# Mutating a helical minibinder against Hymenoscyphus ribonuclease H

The starting design was a 66-residue minibinder that laid its first helix across ribonuclease H from Hymenoscyphus, with its third helix alongside. Nothing described here was measured: every structure and outcome is a computed prediction.

Target sequence: MVYLIVAEIDGGCRGNNSKVQERIGAAGVVFRHRWGRKTEYSKFLPAAQDDEPKVTSNRAELEAVILALQKSIRKYERLRDPKPKVVVKISADSNYVVNCLRTWIIKWQENGFIKSNGKPVPNQDLIKQAVRLDKELQGYDTVKVKLRKVPREENTDADGLCNRVMDKNSGSKRN

Starting binder: NLEEEKIVIIIETQIQVYDFLEQNGKEPSSADKELEEIKEKILKAKSSKEIESLFSSFPKNFFKKQ

Modelled complex:
């Protein structure tokens, strides 16, 4: 029997480019179910403190795929089938996460996460986490994880979720 | 086939209910009765449309008991 886990992800980032330390973000995941039902997961990304990495759109998108992979593993663990065939379909509206996990990772694992210009790959902390989760999920013999870029118009639920999370958590309450 | 569809839908429903309870800080056991009731109705269903109709009211009834 084939089980489908269908998710849309988005990462959002807000803030003035001149005040990078004050930027906030959100990671959003929308799982689609039968008959138009959906389940939403999100994570608010507060402004970085001290030596923490600054919030960026790329980091928010990595946080979103991490969250989607984590929840997909949880859903797999709840299956009561000894050898389930599972296809996890994760859709994103940008190529960054897809390239990190499917294309660029091949060379980065060989060279210790160094870019072609000799500088360290940014966001290695999140990229390594996402790759580990992806490998864990695909380590089950009958599980496939498909990560694809979709048009922005096909990702509006995840984008809207990110905006709602950032609206709700944009610092102090209304003055 | 319908019998395989029933099994998949029962498992999906349990996952969705447990996800909802977890998001709202509730124990999984708080929905045991509702899950058994919907499982029995799914198993008795004679068509995919009958199964779908069971879910038009399920989230509403579940929330009323919280």
């Amino acid at each position: 029997m084939v089980y489908l886990i269908v998710a849309e992800i988005d990462g959002g980032c807000r803030g003035n480019n001149s005040k990078v330390q004050e930027r906030i973000g959100a990671a959003g995941v929308v799982f689609r179910h039968r008959w138009g039902r959906k389940t939403e997961y999100s994570k608010f990304l507060p402004a970085a403190q001290d030596d923490e990495p600054k919030v960026t759109s790329n980091r928010a998108e990595l946080e979103a795929v991490i969250l989607a992979l984590q929840k997909s593993i949880r859903k797999y663990e709840r299956l009561r089938d000894p050898k389930p065939k599972v296809v996890v379909k994760i859709s994103a509206d940008s190529n960054y996460v897809v390239n990190c996990l499917r294309t660029w990772i091949i060379k980065w694992q060989e060279n210790g996460f160094i870019k072609s210009n000799g500088k360290p790959v940014p966001n290695q902390d999140l990229i390594k986490q996402a790759v580990r989760l992806d490998k864990e999920l695909q380590g089950y013999d009958t599980v496939k994880v498909k990560l694809r870029k979709v048009p922005r118009e096909e990702n509006t639920d995840a984008d809207g979720l990110c905006n709602r999370v950032m609206d709700k958590n944009s610092g102090s309450k209304r003055n | 086939n319908l019998e395989e569809e029933k099994i998949v839908i029962i498992i999906e429903t349990q996952i969705q209910v447990y996800d909802f309870l977890e998001q709202n800080g509730k124990e999984p056991s708080s929905a045991d009765k509702e899950l058994e009731e919907i499982k029995e109705k799914i198993l008795k269903a004679k068509s995919s449309k009958e199964i779908e109709s069971l879910f038009s009211s399920f989230p509403k009834n579940f929330f009323k008991k919280q």

Along binder helix 1, V8 rested on target M1, I9 on target R34 and W35, I11 on target Y3, I15 on target K75 and L79, and Y18 on target R78. Binder E12, D19 and E22 formed salt bridges to this basic surface, while Q16 and Q23 supplied hydrogen bonds. From helix 3, I51, E52 and F55 gathered around target W35.

Each mutant was built on and compared with the template, meaning the best design up to that point. Residues belong to the binder unless marked as the target's.

## 1. E22R

Mutant E22R had lower predicted affinity for the target than the template. On helix 1, E22 had formed salt bridges with target R74 and R78. The mutant could not be placed reliably, but an arginine facing these arginines probably replaced attraction with repulsion. E22 was retained.

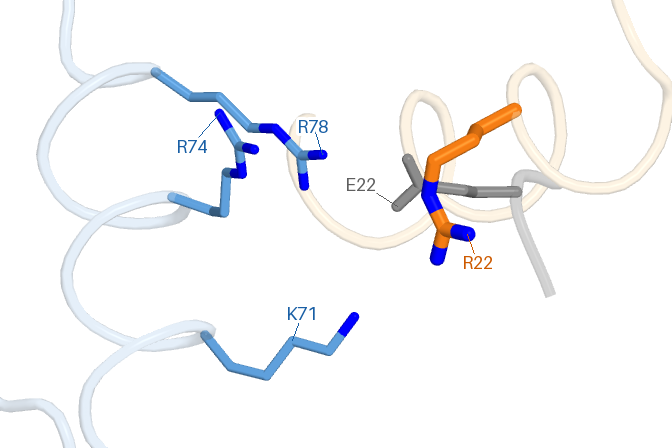
E22R beside target K71, R74 and R78, with the old side chain in gray, the new one in orange and target residues in blue. Each close-up shows one of several predicted models, with close polar atoms joined by dashes; only those that persist from model to model count as bonds in the text.

## 2. E52I+F55L

When E52I+F55L was introduced, the modelled complex was weaker. Both original helix 3 residues had lain against target W35, and no dependable binding geometry emerged for their replacements. Losing an aromatic partner for the tryptophan may have mattered, although the mutations were not tested separately. Neither was kept.

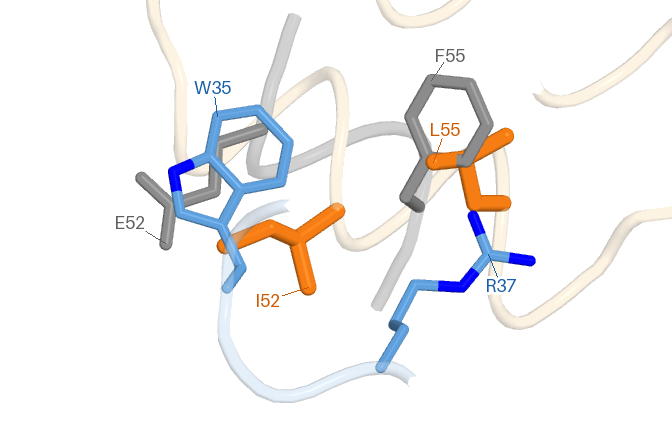
E52I+F55L with target W35 and R37.

## 3. I11V+E27P

With I11V+E27P, predicted binding came out far stronger than for the template. Valine, one carbon smaller than isoleucine, preserved the helix 1 contact with target Y3, while loop position 27 had no persistent target contact before or after. The contacts therefore did not explain the gain; an easier fit at position 11 and a stiffer loop were both possible. This double mutant became the template.

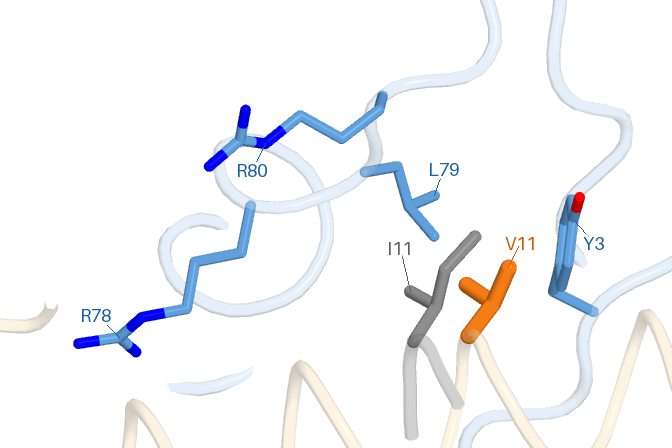
I11V with target Y3, R78, L79 and R80.

## 4. I9E

Mutant I9E showed far lower computed affinity than the template. In place of isoleucine's nonpolar packing on target R34 and W35, glutamate made a salt bridge to the arginine and a hydrogen bond to the tryptophan, which it still lay against. The binder shifted, and D19 lost its salt bridge to target R78 while gaining a hydrogen bond to target Y41. The new polar bonds probably did not repay the cost of stripping water from a carboxylate. I9 stayed.

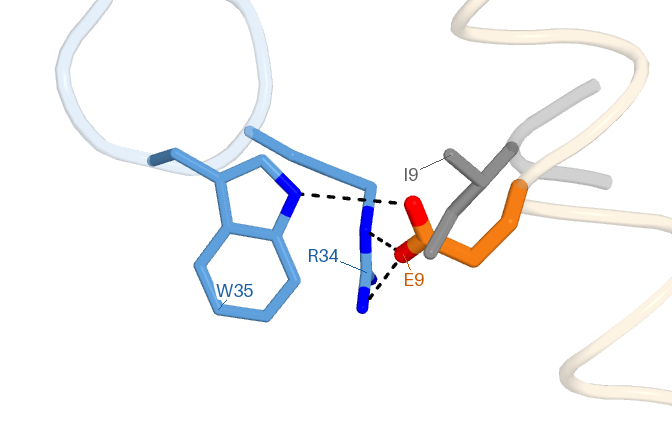
I9E with target R34 and W35.

## 5. I9E+P28F

When I9E+P28F was introduced, the predicted complex was much weaker, and its arrangement was uncertain. P28, in helix 2, had made no lasting contact with the target. The earlier result for I9E alone suggested that the charge beside target W35 was enough to account for the loss. The template was unchanged.

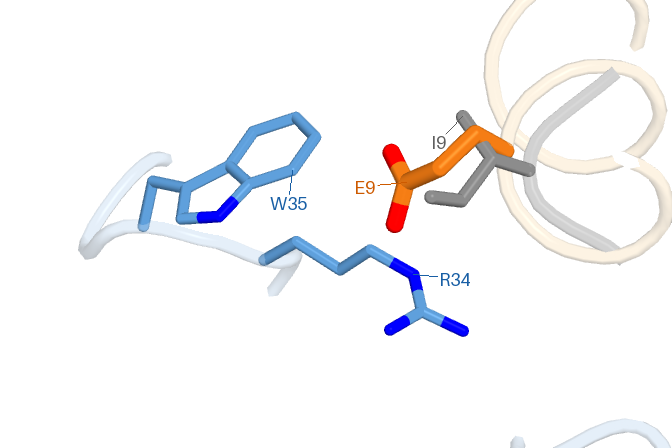
I9E with target R34 and W35, the mutant superimposed on the earlier design's pose.

## 6. F62W

With F62W, computed binding came out about equal to that of the template. Neither aromatic side chain engaged the target consistently from this helix 3 position, so the larger ring apparently had nothing to add to the interface. The mutation was not carried forward.

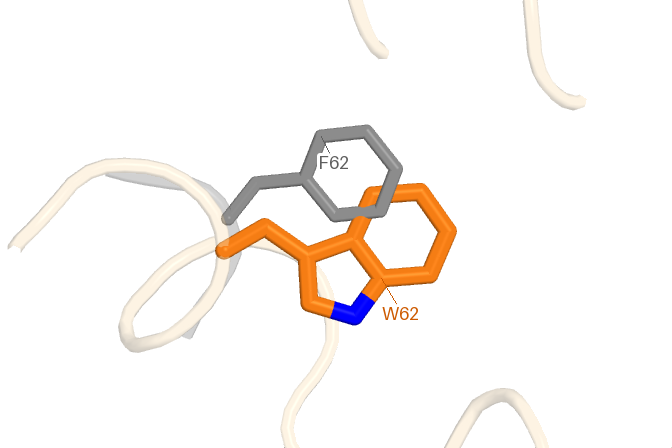
F62W, with no target residue near enough to be drawn.

## 7. I9E+N61R

The predicted affinity of mutant I9E+N61R was far below the template's. The model gave no trustworthy placement, and N61 in helix 3 had not been a regular part of the interface. Although the added arginine offset the glutamate in net charge, it presumably could not replace isoleucine's packing against target R34 and W35. Both mutations were discarded.

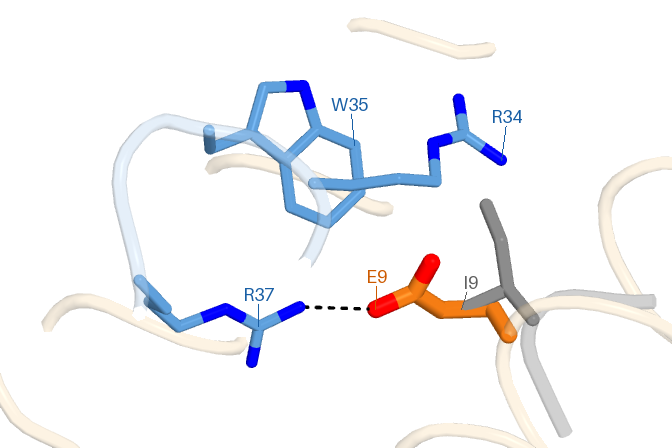
I9E with target R34, W35 and R37.

## 8. P59M

When P59M was introduced, the modelled complex was tighter. Proline in helix 3 had held no stable contact, and methionine only grazed target R37. Elsewhere, I7 gained packing on target P82, and V11 on target L79 and P84, while E12 lost its salt bridge to target R34 and I51 left target W35. Because proline disrupts helical hydrogen bonding, its removal may have acted indirectly, through the way the helices settled. P59M joined the template.

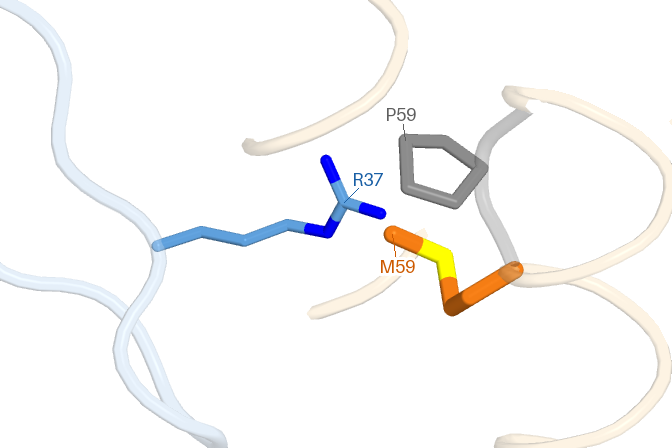
P59M with target R37, the old binder superimposed on the new pose.

## 9. Q14Y+I15A

With Q14Y+I15A, predicted binding came out weaker than for the template. In helix 1, position 14 exchanged a hydrogen bond to the backbone of target R80 for packing on that residue. I15 had rested on target Y3 and L79, whereas alanine scarcely reached target Y3 and R78. D32 also lost its salt bridge to target R80. New helix 3 contacts with target R34 and W35 evidently did not compensate. Either mutation could have been responsible, and neither was kept.

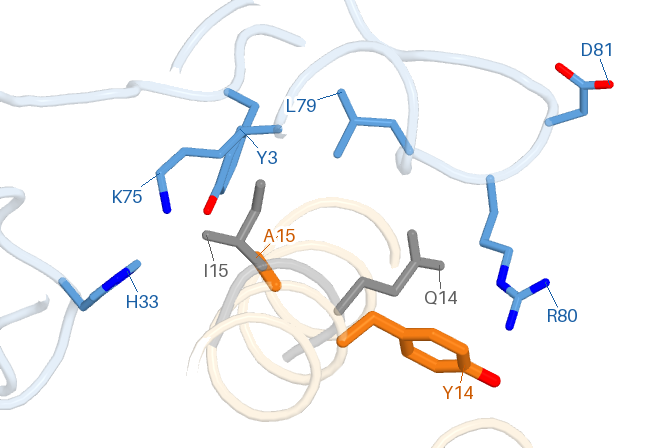
Q14Y+I15A with target Y3, H33, K75, L79, R80 and D81.

## 10. Q14N+D19S

Mutant Q14N+D19S had much lower computed affinity than the template. The shorter asparagine lost the hydrogen bond to the target R80 backbone. D19 had formed hydrogen bonds with target H33 and T39 and a salt bridge with target K75, but serine offered only a hydrogen bond to the lysine. Lost reach and lost charge on helix 1 were both plausible causes. The template stood.

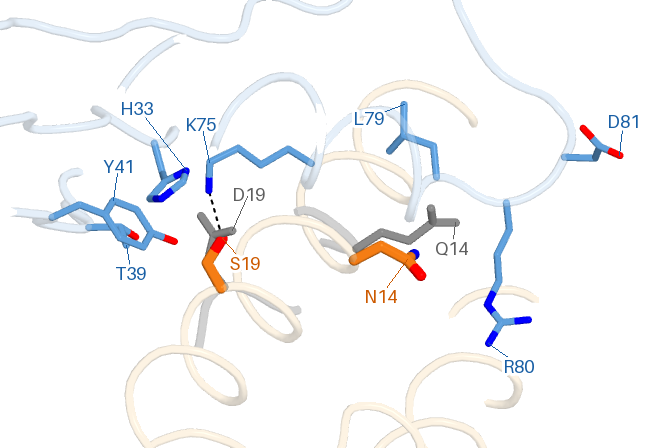
Q14N+D19S with target H33, T39, Y41, K75, L79, R80 and D81.

## 11. I9E

When I9E was introduced into the template that now carried P59M, the predicted complex was weaker. Here isoleucine had leaned on target R34. Glutamate again formed a salt bridge with that arginine and both touched and hydrogen-bonded to target W35, while Q23 lost its packing on target T39. Complementary charge again seemed a poor exchange for a nonpolar side chain, and I9 was retained.

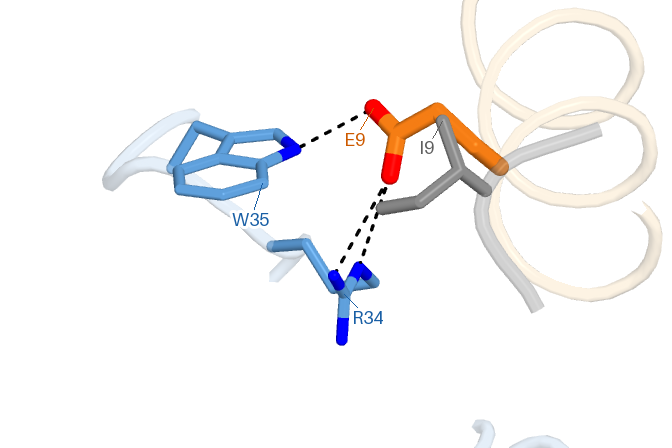
I9E beside target R34 and W35.

## 12. V11I+Y18R

With V11I+Y18R, modelled binding came out far weaker than for the template. Isoleucine kept valine's contacts with target Y3, L79 and P84 and added target P82. Further along helix 1, arginine still lay against target R78, but it replaced tyrosine's hydrogen bond to target R80 with a close approach of positive charges. D19 also lost its hold on target H33 and T39. Repulsion at position 18, crowding at position 11, or both could have contributed. The pair was dropped.

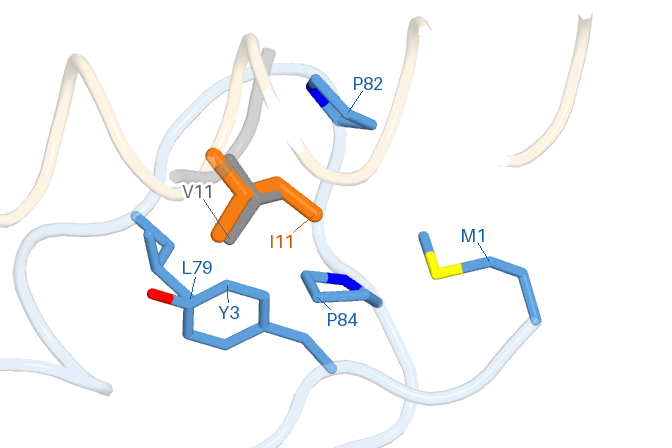
V11I with target M1, Y3, L79, P82 and P84.

## 13. V11A

Mutant V11A had higher predicted affinity than the template. Despite its size, alanine still contacted target Y3, L79 and P84. Nearby, E4 gained a hydrogen bond to the backbone of target M1, E5 came to rest on that methionine, and I7 left it while gaining target K83. A small side chain with a strong helical preference may have let helix 1 seat more comfortably. V11A was carried forward.

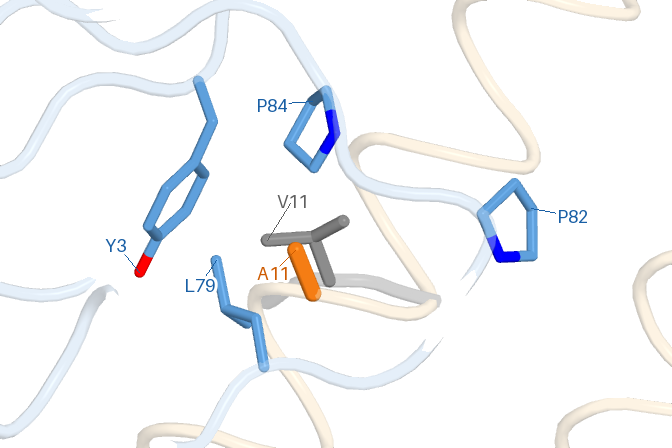
V11A with target Y3, L79, P82 and P84.

## 14. Q14K

When Q14K was introduced, the computed strength of the complex was essentially unchanged. Lysine preserved the hydrogen bond to the target R80 backbone and lay against target L79. I10 gained contact with target P82, while Y18 and D32 lost their polar bonds to target R80 and I7 left target K83. Gains and losses may have balanced, and Q14 remained in the template.

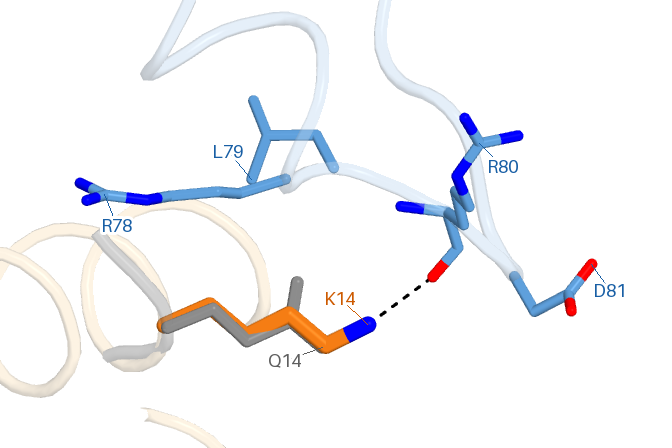
Q14K with target R78, L79, R80 and D81.

## 15. Q16R

With Q16R, predicted binding came out much weaker than for the template. From helix 1, Q16 had nestled against target H33 and R37, hydrogen-bonding to the latter and to the backbone of target R34. The mutant's position could not be established, but a longer, positive side chain probably suited this arginine-rich site poorly. Q16 was kept.

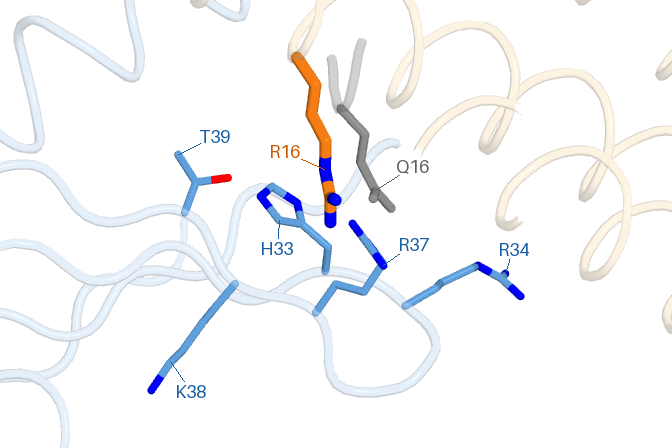
Q16R with target H33, R34, R37, K38 and T39.

## 16. F55I

Mutant F55I showed lower modelled affinity than the template. Isoleucine still touched target W35 from helix 3, but the binder moved. E4 and E5 lost target M1 and I7 lost target P82, although E12 and D19 regained salt bridges to target R34 and R78, respectively. The flat phenyl ring may have supported a better overall orientation than a branched side chain could. F55 stayed.

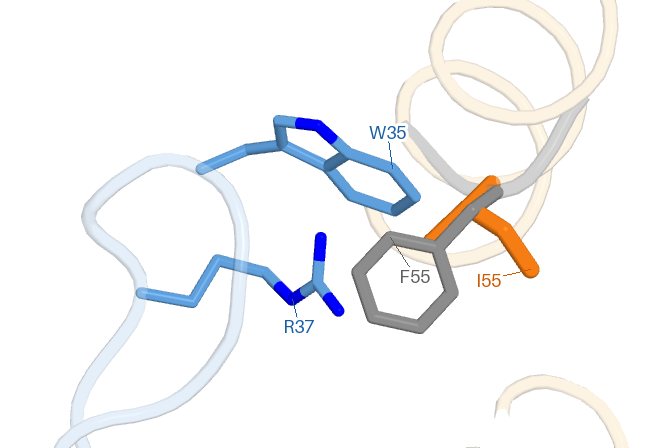
F55I with target W35 and R37, the old binder superimposed on the new pose.

## The resulting design and what the target favors

The best design was mutant 13, which differed from the start by I11A+E27P+P59M. Its predicted binding was far stronger than that of the starting design, and its interface was modelled with confidence.

Final binder: NLEEEKIVIIAETQIQVYDFLEQNGKPPSSADKELEEIKEKILKAKSSKEIESLFSSFMKNFFKKQ

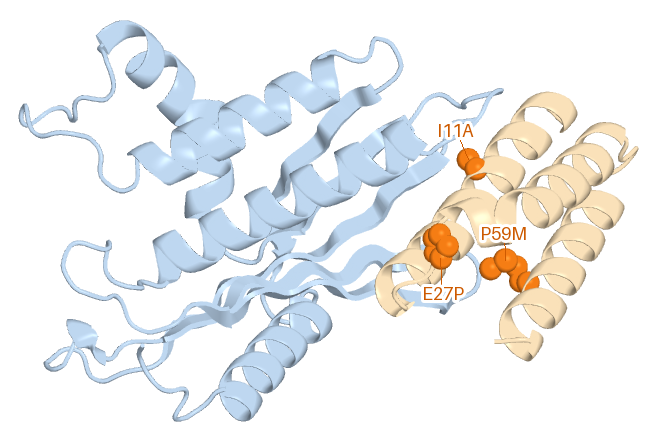
The whole final complex, with the target in pale blue, the binder in pale orange and side chains that differ from the start as orange spheres.

The predictions favored an interface carried by helix 1, with nonpolar I7, V8, I9 and I15 and a small residue at position 11, where alanine outperformed valine against target Y3, L79 and P84. Around this patch, they favored neutral hydrogen-bonding groups at Q16 and Y18, and acids at D19 and E22 facing target K75 and R74. Position 14 accepted glutamine or lysine, both long enough to reach the target R80 backbone. In helix 3, aromatic F55 was preferred against target W35, and methionine over proline at position 59. Loop P27 was retained, though its own contribution was never isolated.

The predictions argued against arginine at positions 16 and 22, and possibly 18, and against aliphatic replacements for F55. Shortening I15 or D19 was also suspect, although each was tested only alongside a mutation at position 14. Even this basic target did not welcome acids everywhere: at position 9, nonpolar isoleucine was consistently favored over a glutamate that could form a salt bridge.